# Tuning a helical minibinder against a bacterial heme-binding protein

A methionine wedged between aspartates in the sequence is the most distinctive residue of this site on a bacterial heme-binding protein. The surrounding surface mixes leucines and phenylalanines with charged and polar side chains.

Target sequence: MIRSIVLSASLLAATAVSAQDLPTAPYLPLDMAQKAAQAALDACAAEGYAVSVAVVERSGATKVLVKADNSGPHTTGSSIGKAFTSASLGRDTAGLANFIGENPQNDGLRDMDSRLVIQAGGLPVRIGGVLVAGIGVGGAPSGDIDATCARAGLDAIGAE

Starting binder, 63 residues: MKYKDLTSEERKKLASENFDKIKDAMEEAYEKAEAEIEEDDTPEERDEIIDARFNEALEELFS

Predicted structure:
């Protein structure tokens, strides 16, 4: 009688205490932020408009600010605020303005943080569907023109 | 007390106290909207879908 020895491999669950991995998130590198800001500035300058352009990180920190000569003094603040808004809320500032205008019960969004500027000219910066920054332009004759300049900045870096 | 029943001042206060939660809710709502948007949607149709998801998110957050 050959007794078959069944080797039961008890899988000892080694509770490997692995170090907890910190959360990670992609960020927009400075070189790309500078390229986007310069392209937006140049697009407005090609139309004869002196603007400021800001790129703001998801954290809310200003990464790039460029101000054209002869752009109005308010354009540094408005470009930062538009960029901050799009970096924070993930939407173009024209769309947010229209959303509040069509849905006045959401009026608290305008006042929830003093850094927000909900006027056309800010765009979210998405790369591969991931929100990484906001870009804002201030100083063109309308916020729609500001937004067109900002779009040229995004196109220069292959952003959405 | 439902978000829609609040006064303008109450909505301002609630929004300012919950800025980070609103940021997260609106980002999630945008992702939901993008999944629903079709390639041939007009800009207006796209905005309607985004607006609908944004309203839902804010109502849910403060219900």
């Amino acid at each position: 009688m050959i007794r078959s020895i069944v080797l039961s491999a008890s899988l000892l669950a080694a509770t490997a205490v692995s170090a907890q991995d910190l959360p990670t998130a992609p960020y927009l590198p400075l070189d790309m932020a500078q390229k986007a800001a310069q392209a937006a500035l140049d697009a407005c300058a090609a139309e004869g408009y002196a603007v400021s352009v800001a790129v703001v990180e998801r954290s809310g920190a200003t990464k790039v600010l460029v101000k054209a000569d002869n752009s109005g003094p308010h354009t540094t603040g408005s470009s930062i605020g538009k960029a901050f808004t799009s970096a924070s809320l993930g939407r173009d500032t024209a769309g947010l303005a229209n959303f509040i205008g069509e849905n006045p019960q959401n009026d608290g969004l305008r006042d929830m943080d003093s850094r927000l500027v909900i006027q056309a000219g800010g765009l979210p910066v998405r790369i591969g569907g991931v929100l990484v920054a906001g870009i804002g332009v201030g100083g063109a004759p309308s916020g729609d023109i500001d937004a067109t300049c900002a779009r040229a900045g995004l196109d220069a870096i292959g952003a959405e | 007390m439902k978000y829609k029943d609040l006064t303008s001042e109450e909505r301002k206060k609630l929004a300012s106290e919950n800025f980070d939660k609103i940021k997260d809710a609106m980002e999630e709502a945008y992702e939901k909207a993008e999944a629903e948007i079709e390639e041939d949607d007009t800009p207006e149709e796209r905005d309607e879908i985004i607006d609908a998801r944004f309203n839902e998110a804010l109502e849910e957050l403060f219900s």

All structures and binding outcomes here were computed, and none was measured. The binder met the target with two helices, and each mutant was built on and compared with the incumbent, the best design so far. Mutations always refer to the binder.

## Mutant 1: E27S and D51F

E27 in helix 1 formed a salt bridge with target R58, while D51 in helix 2 paired with target R91 and touched F99. The predicted affinity of the double mutant came out far behind the incumbent's. No reliable complex emerged. Removing acids from beside arginines may have hurt, but the mutations could not be judged separately.

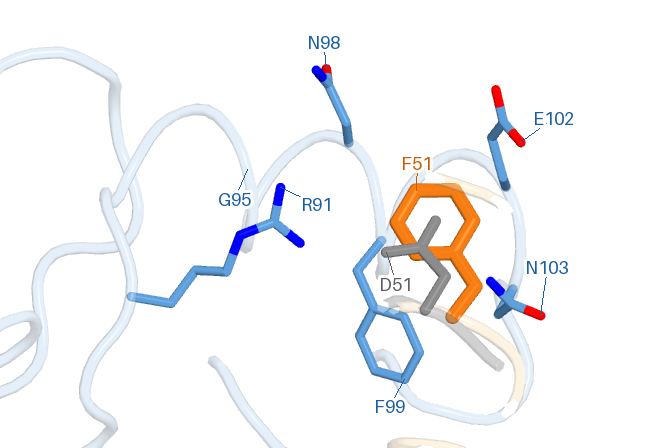
D51F near target R91, F99 and E102, with the old side chain gray, the new one orange and target residues blue. The close-ups each come from a single predicted structure, whose polar contacts are dashed; the text counts only contacts that most of the models share.

## Mutant 2: K23H

K23 in helix 1 rested against target S88. The mutant was predicted to bind far less avidly than the incumbent. Its placement was uncertain, though a short, rigid ring may be a poor substitute for lysine's flexible chain.

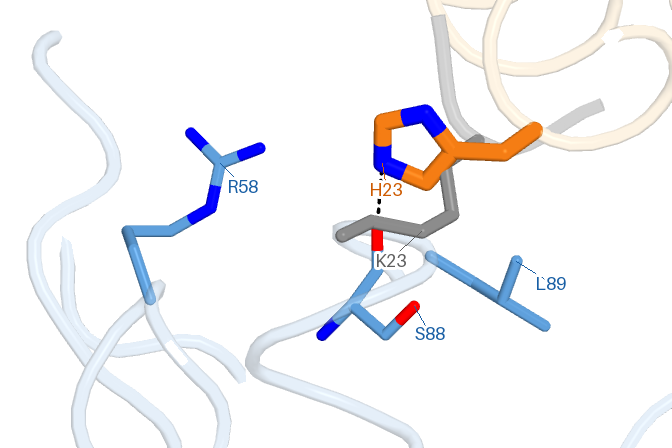
K23H with target R58, S88 and L89.

## Mutant 3: S8K

S8, early in helix 1, hydrogen-bonded to target D107. With lysine there, the modelled interface bound better. K8 lay against D107, while binder K12 lost its salt bridge to target D111. Extra positive charge near an aspartate was the likely benefit. S8K was carried forward.

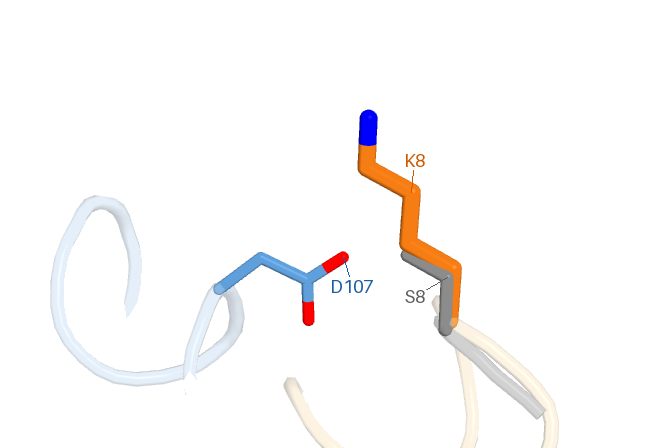
S8K beside target D107.

## Mutant 4: E27R

E27 was still paired with target R58. Set against the incumbent, the mutant's computed affinity fell far behind. R27 touched target R58, S88 and L89 and hydrogen-bonded to the S88 backbone, but it put like charges together. Other contacts shifted, with binder S16 leaving target M112 and binder F19 leaving target F84. Repulsion probably outweighed the gains.

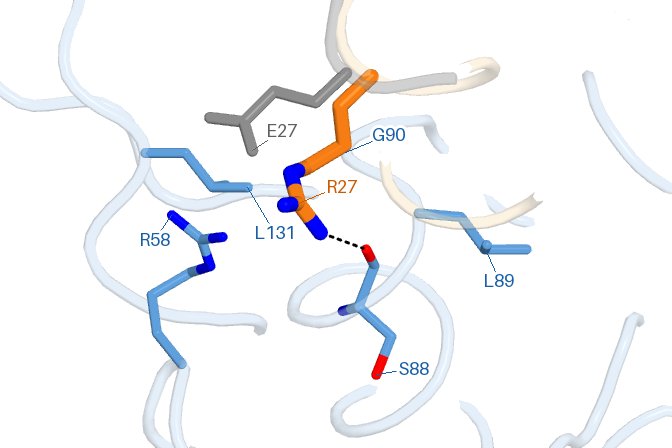
E27R with target R58, S88 and L89.

## Mutant 5: R11E and Y30R

In helix 1, R11 formed a salt bridge with target D107 and held Q105 through packing and a backbone hydrogen bond. Y30 leaned on target R126. This mutant was expected to bind much less avidly than the incumbent, and it could not be placed with confidence. Each mutation could have brought like charges together, so neither could be singled out.

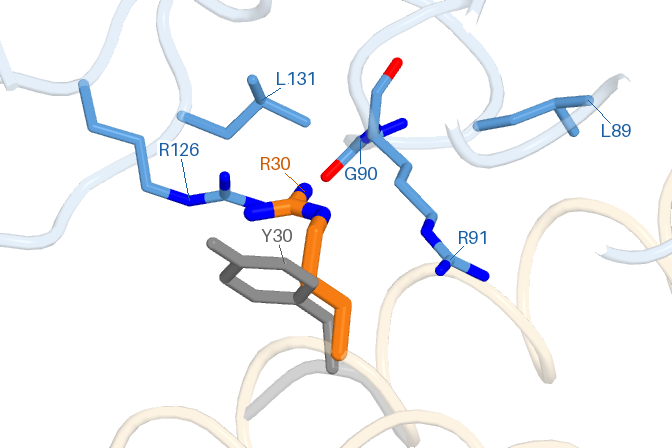
Y30R overlaid on the incumbent's pose, near target L89, R91 and R126.

## Mutant 6: N55S

N55 in helix 2 touched target F99 and hydrogen-bonded to N103 and N106. The predicted interface bound about as well with serine. S55 only grazed F99 and N103, and binder E27 moved from target R58 to R126 and L131. The asparagine's hydrogen bonds appeared dispensable, but the incumbent stayed.

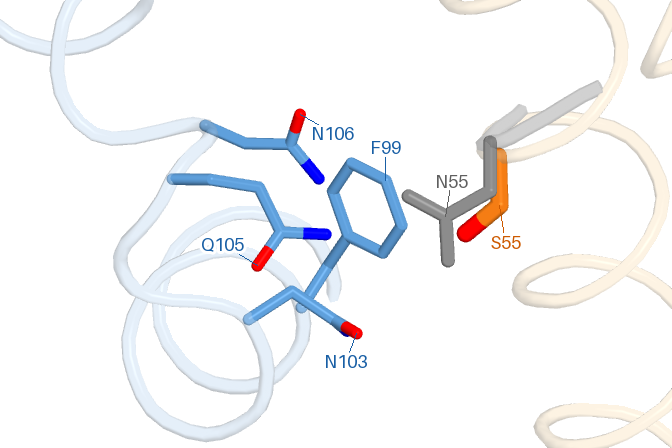
N55S with target F99, N103 and N106.

## Mutant 7: K8E

K8 lay against target D107. The mutant's predicted affinity came out behind the incumbent's. E8 placed negative charge near D107, and the returning salt bridge from binder K12 to target D111 did not compensate. Together with S8K, this suggested a preference for positive charge here.

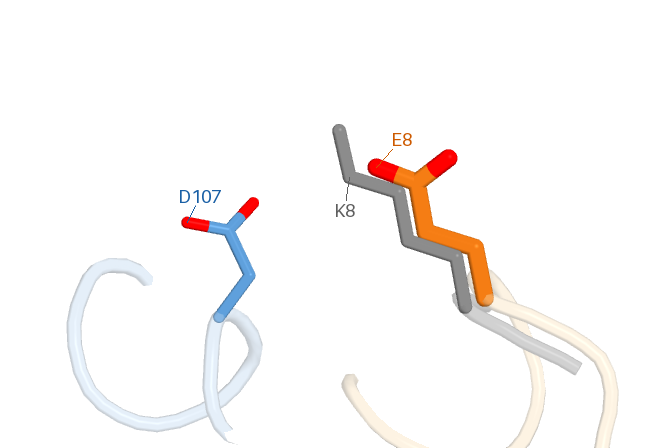
K8E beside target D107.

## Mutant 8: R11A

R11 engaged target D107 and Q105. The alanine mutant was predicted to bind less avidly than the incumbent. A11 still touched Q105 but offered neither salt bridge nor hydrogen bond. Binder Y3 and K12 gained contacts, while binder L58 left target N106. Losing arginine's polar interactions was the likeliest cost.

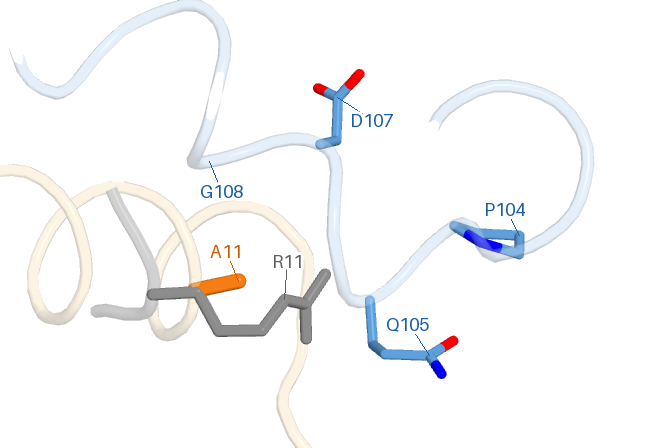
R11A with target Q105, D107 and G108.

## Mutant 9: M26E

M26 in helix 1 sat against target L109. With glutamate, the computed interface bound far worse, and no dependable arrangement was found. A carboxylate pressed against leucine would give up water without gaining a partner, which may explain the result.

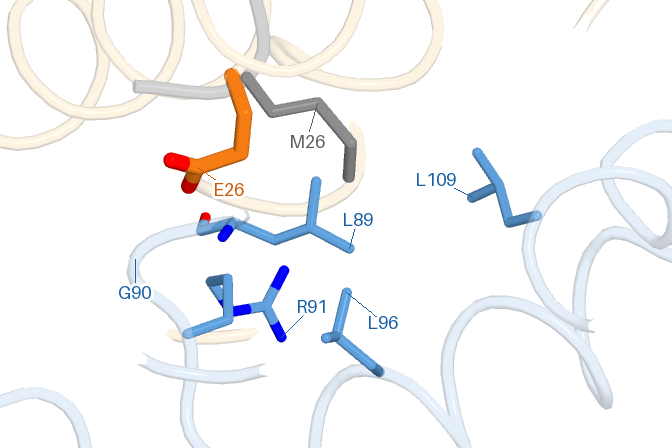
M26E with target L89, L96 and L109.

## Mutant 10: N55E

N55 contacted target F99, N103 and N106. The mutant's predicted affinity came out roughly even with the incumbent's. E55 hydrogen-bonded to target Q105 and N106 instead, suggesting that this polar patch could accommodate a charge. The mutation was not kept.

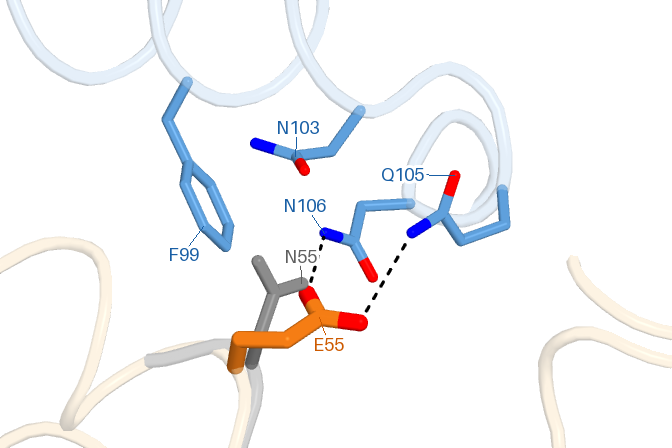
N55E with target N103, Q105 and N106.

## Mutant 11: I22N

I22 in helix 1 nestled against target L109 and M112. The mutant was expected to bind far less avidly than the incumbent. Its binding mode was unresolved, but an amide would plausibly be a poor match for those greasy side chains.

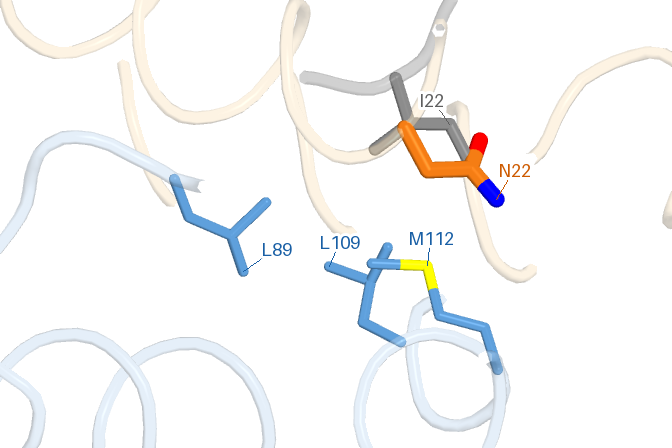
I22N overlaid on the incumbent's pose, with target L89, L109 and M112.

## Mutant 12: I22F

This mutation put an aromatic ring where I22 met target L109 and M112. The modelled interface bound far worse and had no trustworthy geometry. Since both asparagine and phenylalanine fared badly, the position probably needed the right shape as well as hydrophobicity.

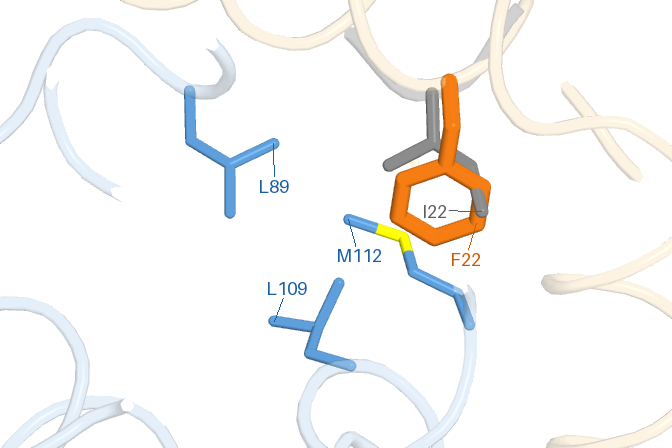
I22F with target L89, L109 and M112.

## Mutant 13: F19L and K23N

In helix 1, F19 touched target F84, M112 and D113, and K23 touched target S88. The pair's computed affinity trailed the incumbent's by a wide margin, with no convincing complex. Both mutations shortened side chains and may have left gaps. F19L was never tested alone, so its share was unknown.

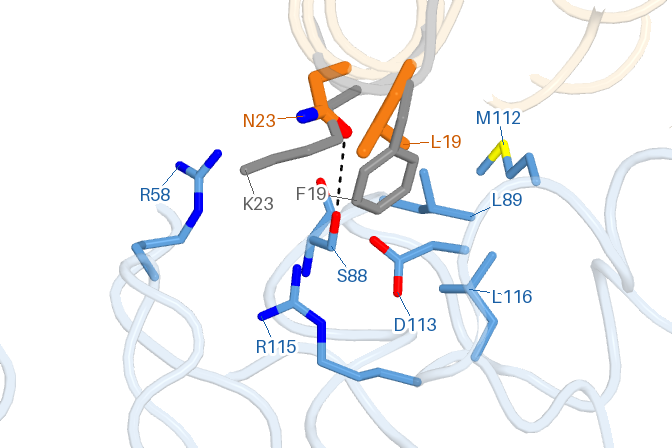
F19L and K23N with target S88, M112 and D113.

## Mutant 14: D51Y

D51 paired with target R91 and touched F99, although it also sat near the like-charged E102. The mutant was predicted to bind much less avidly than the incumbent and found no well-defined position. Losing the salt bridge, adding a bulky ring, or both could have been responsible, consistent with the earlier mutant containing D51F.

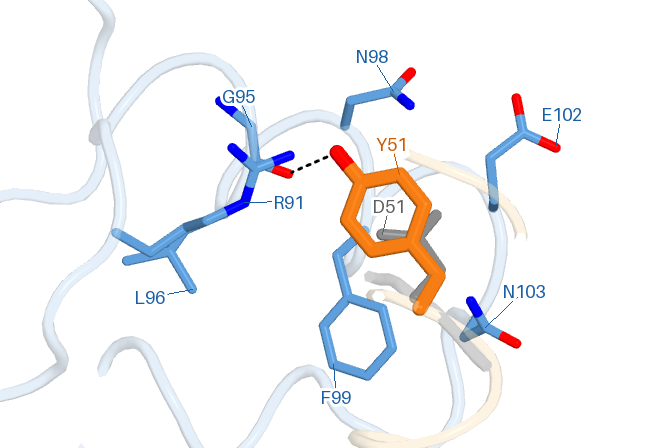
D51Y with target R91, F99 and E102.

## Mutant 15: K12D and Y30R

K12 in helix 1 touched target D111, and Y30 touched target R126. For this combination, the predicted interface bound far worse. The model could not settle on a complex. Either mutation might have caused charge repulsion, and Y30R again could not be separated from its companion.

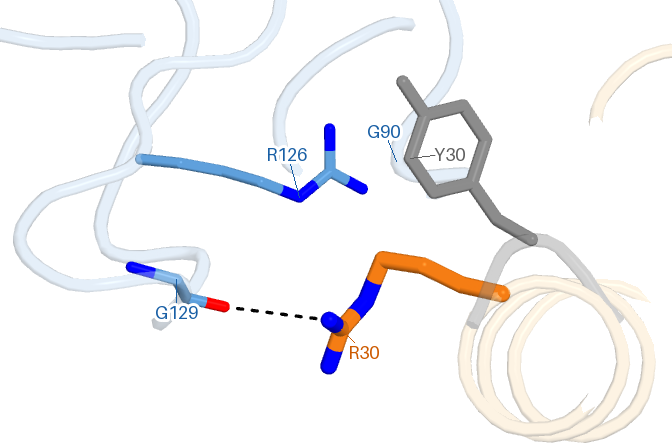
Y30R with target G90, R126 and G129.

## Mutant 16: M26F

M26 contacted target L109. The mutant's predicted affinity came out ahead of the incumbent's. F26 kept L109 and also reached target L89, probably filling the hydrophobic space more completely. Binder F19 gained target S88, binder A15 lost target G108, and binder E27 swapped target R58 for R126 and L131. M26F joined S8K in the incumbent.

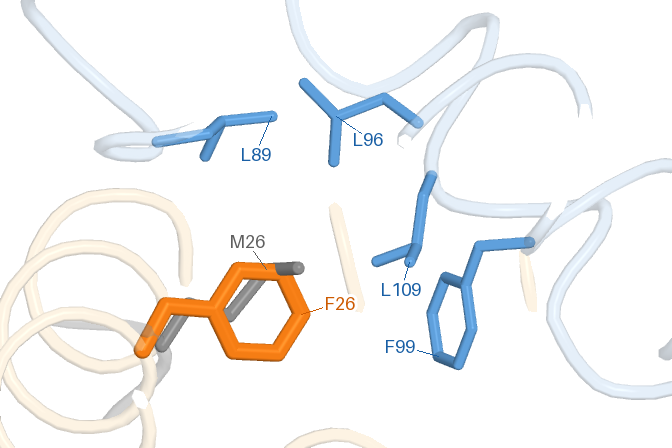
M26F with target L89, L96, F99 and L109.

## Mutant 17: N55Q

N55 still touched target F99 and hydrogen-bonded to N103 and N106. The mutant was expected to bind about as well as the incumbent. Q55 kept F99 and the bond to N106 but lost N103, again suggesting a forgiving position. Asparagine stayed.

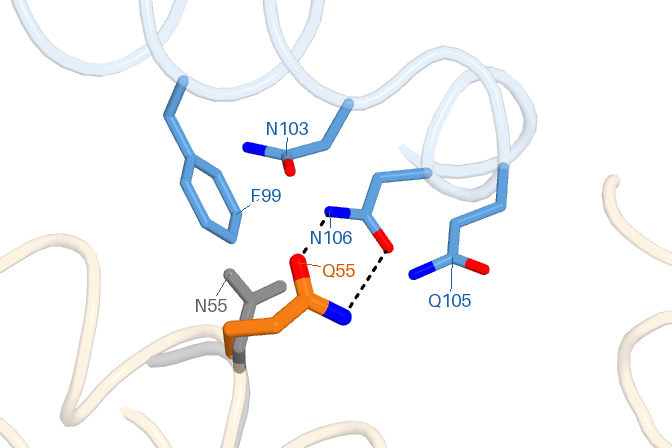
N55Q with target F99, N103 and N106.

## Mutant 18: A15F and F54L

A15 in helix 1 now touched target M112, while F54 in helix 2 lay against target R91 and F99. With both mutations, the computed interface bound better. F15 spread across target G108, L109 and M112, and L54 kept only F99.

Elsewhere, binder Y3 engaged target Q105 and N106, and binder Y30 hydrogen-bonded to the target L89 backbone. Binder K8 left target D107, and binder R11 left target Q105. Broader hydrophobic coverage may have helped, but neither mutation could take the credit alone. Both were kept.

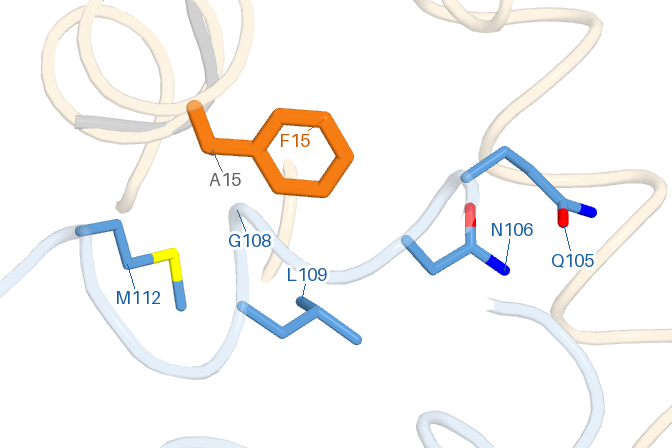
A15F with target G108, L109 and M112.

## The resulting design

The best design carried S8K, A15F, M26F and F54L. It was predicted to bind far better than the starting binder, with a confidently modelled interface.

Final sequence: MKYKDLTKEERKKLFSENFDKIKDAFEEAYEKAEAEIEEDDTPEERDEIIDARLNEALEELFS

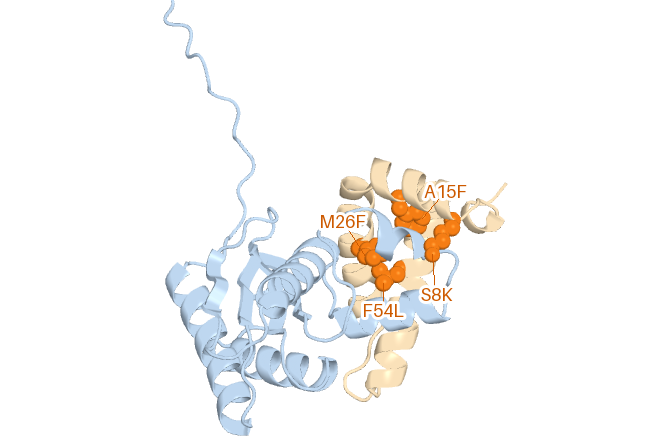
The whole final complex, with the target pale blue, the binder pale orange and side chains that differ from the start as orange spheres.

## What this target wants from a binder

The predictions favored hydrophobic coverage of target L89, L109 and M112 by helix 1. Binder position 26 did best with phenylalanine, and F15 and F19 extended the aromatic surface, though neither was tested alone. Position 22 preferred isoleucine to a polar or aromatic replacement, even though it had no direct target contact in the final model. Lysine at 23 suited target S88 better than histidine did. On helix 2, binder L54 and L58 covered target F99.

Around that core, the predictions favored complementary charge. Binder R11 paired with target D107, and lysine was the preferred residue at binder position 8 despite eventually losing direct contact. Binder E27 paired with target R58 or R126, and binder D47 and D51 with target R91. Binder position 55 accepted every polar replacement tried.

The changes to avoid, by these predictions, were an acid at binder position 8 or 26, arginine at 27, alanine at 11 and tyrosine at 51. Added bulk paid off at 26 but not at 22, so each hydrophobic position needed its own fit.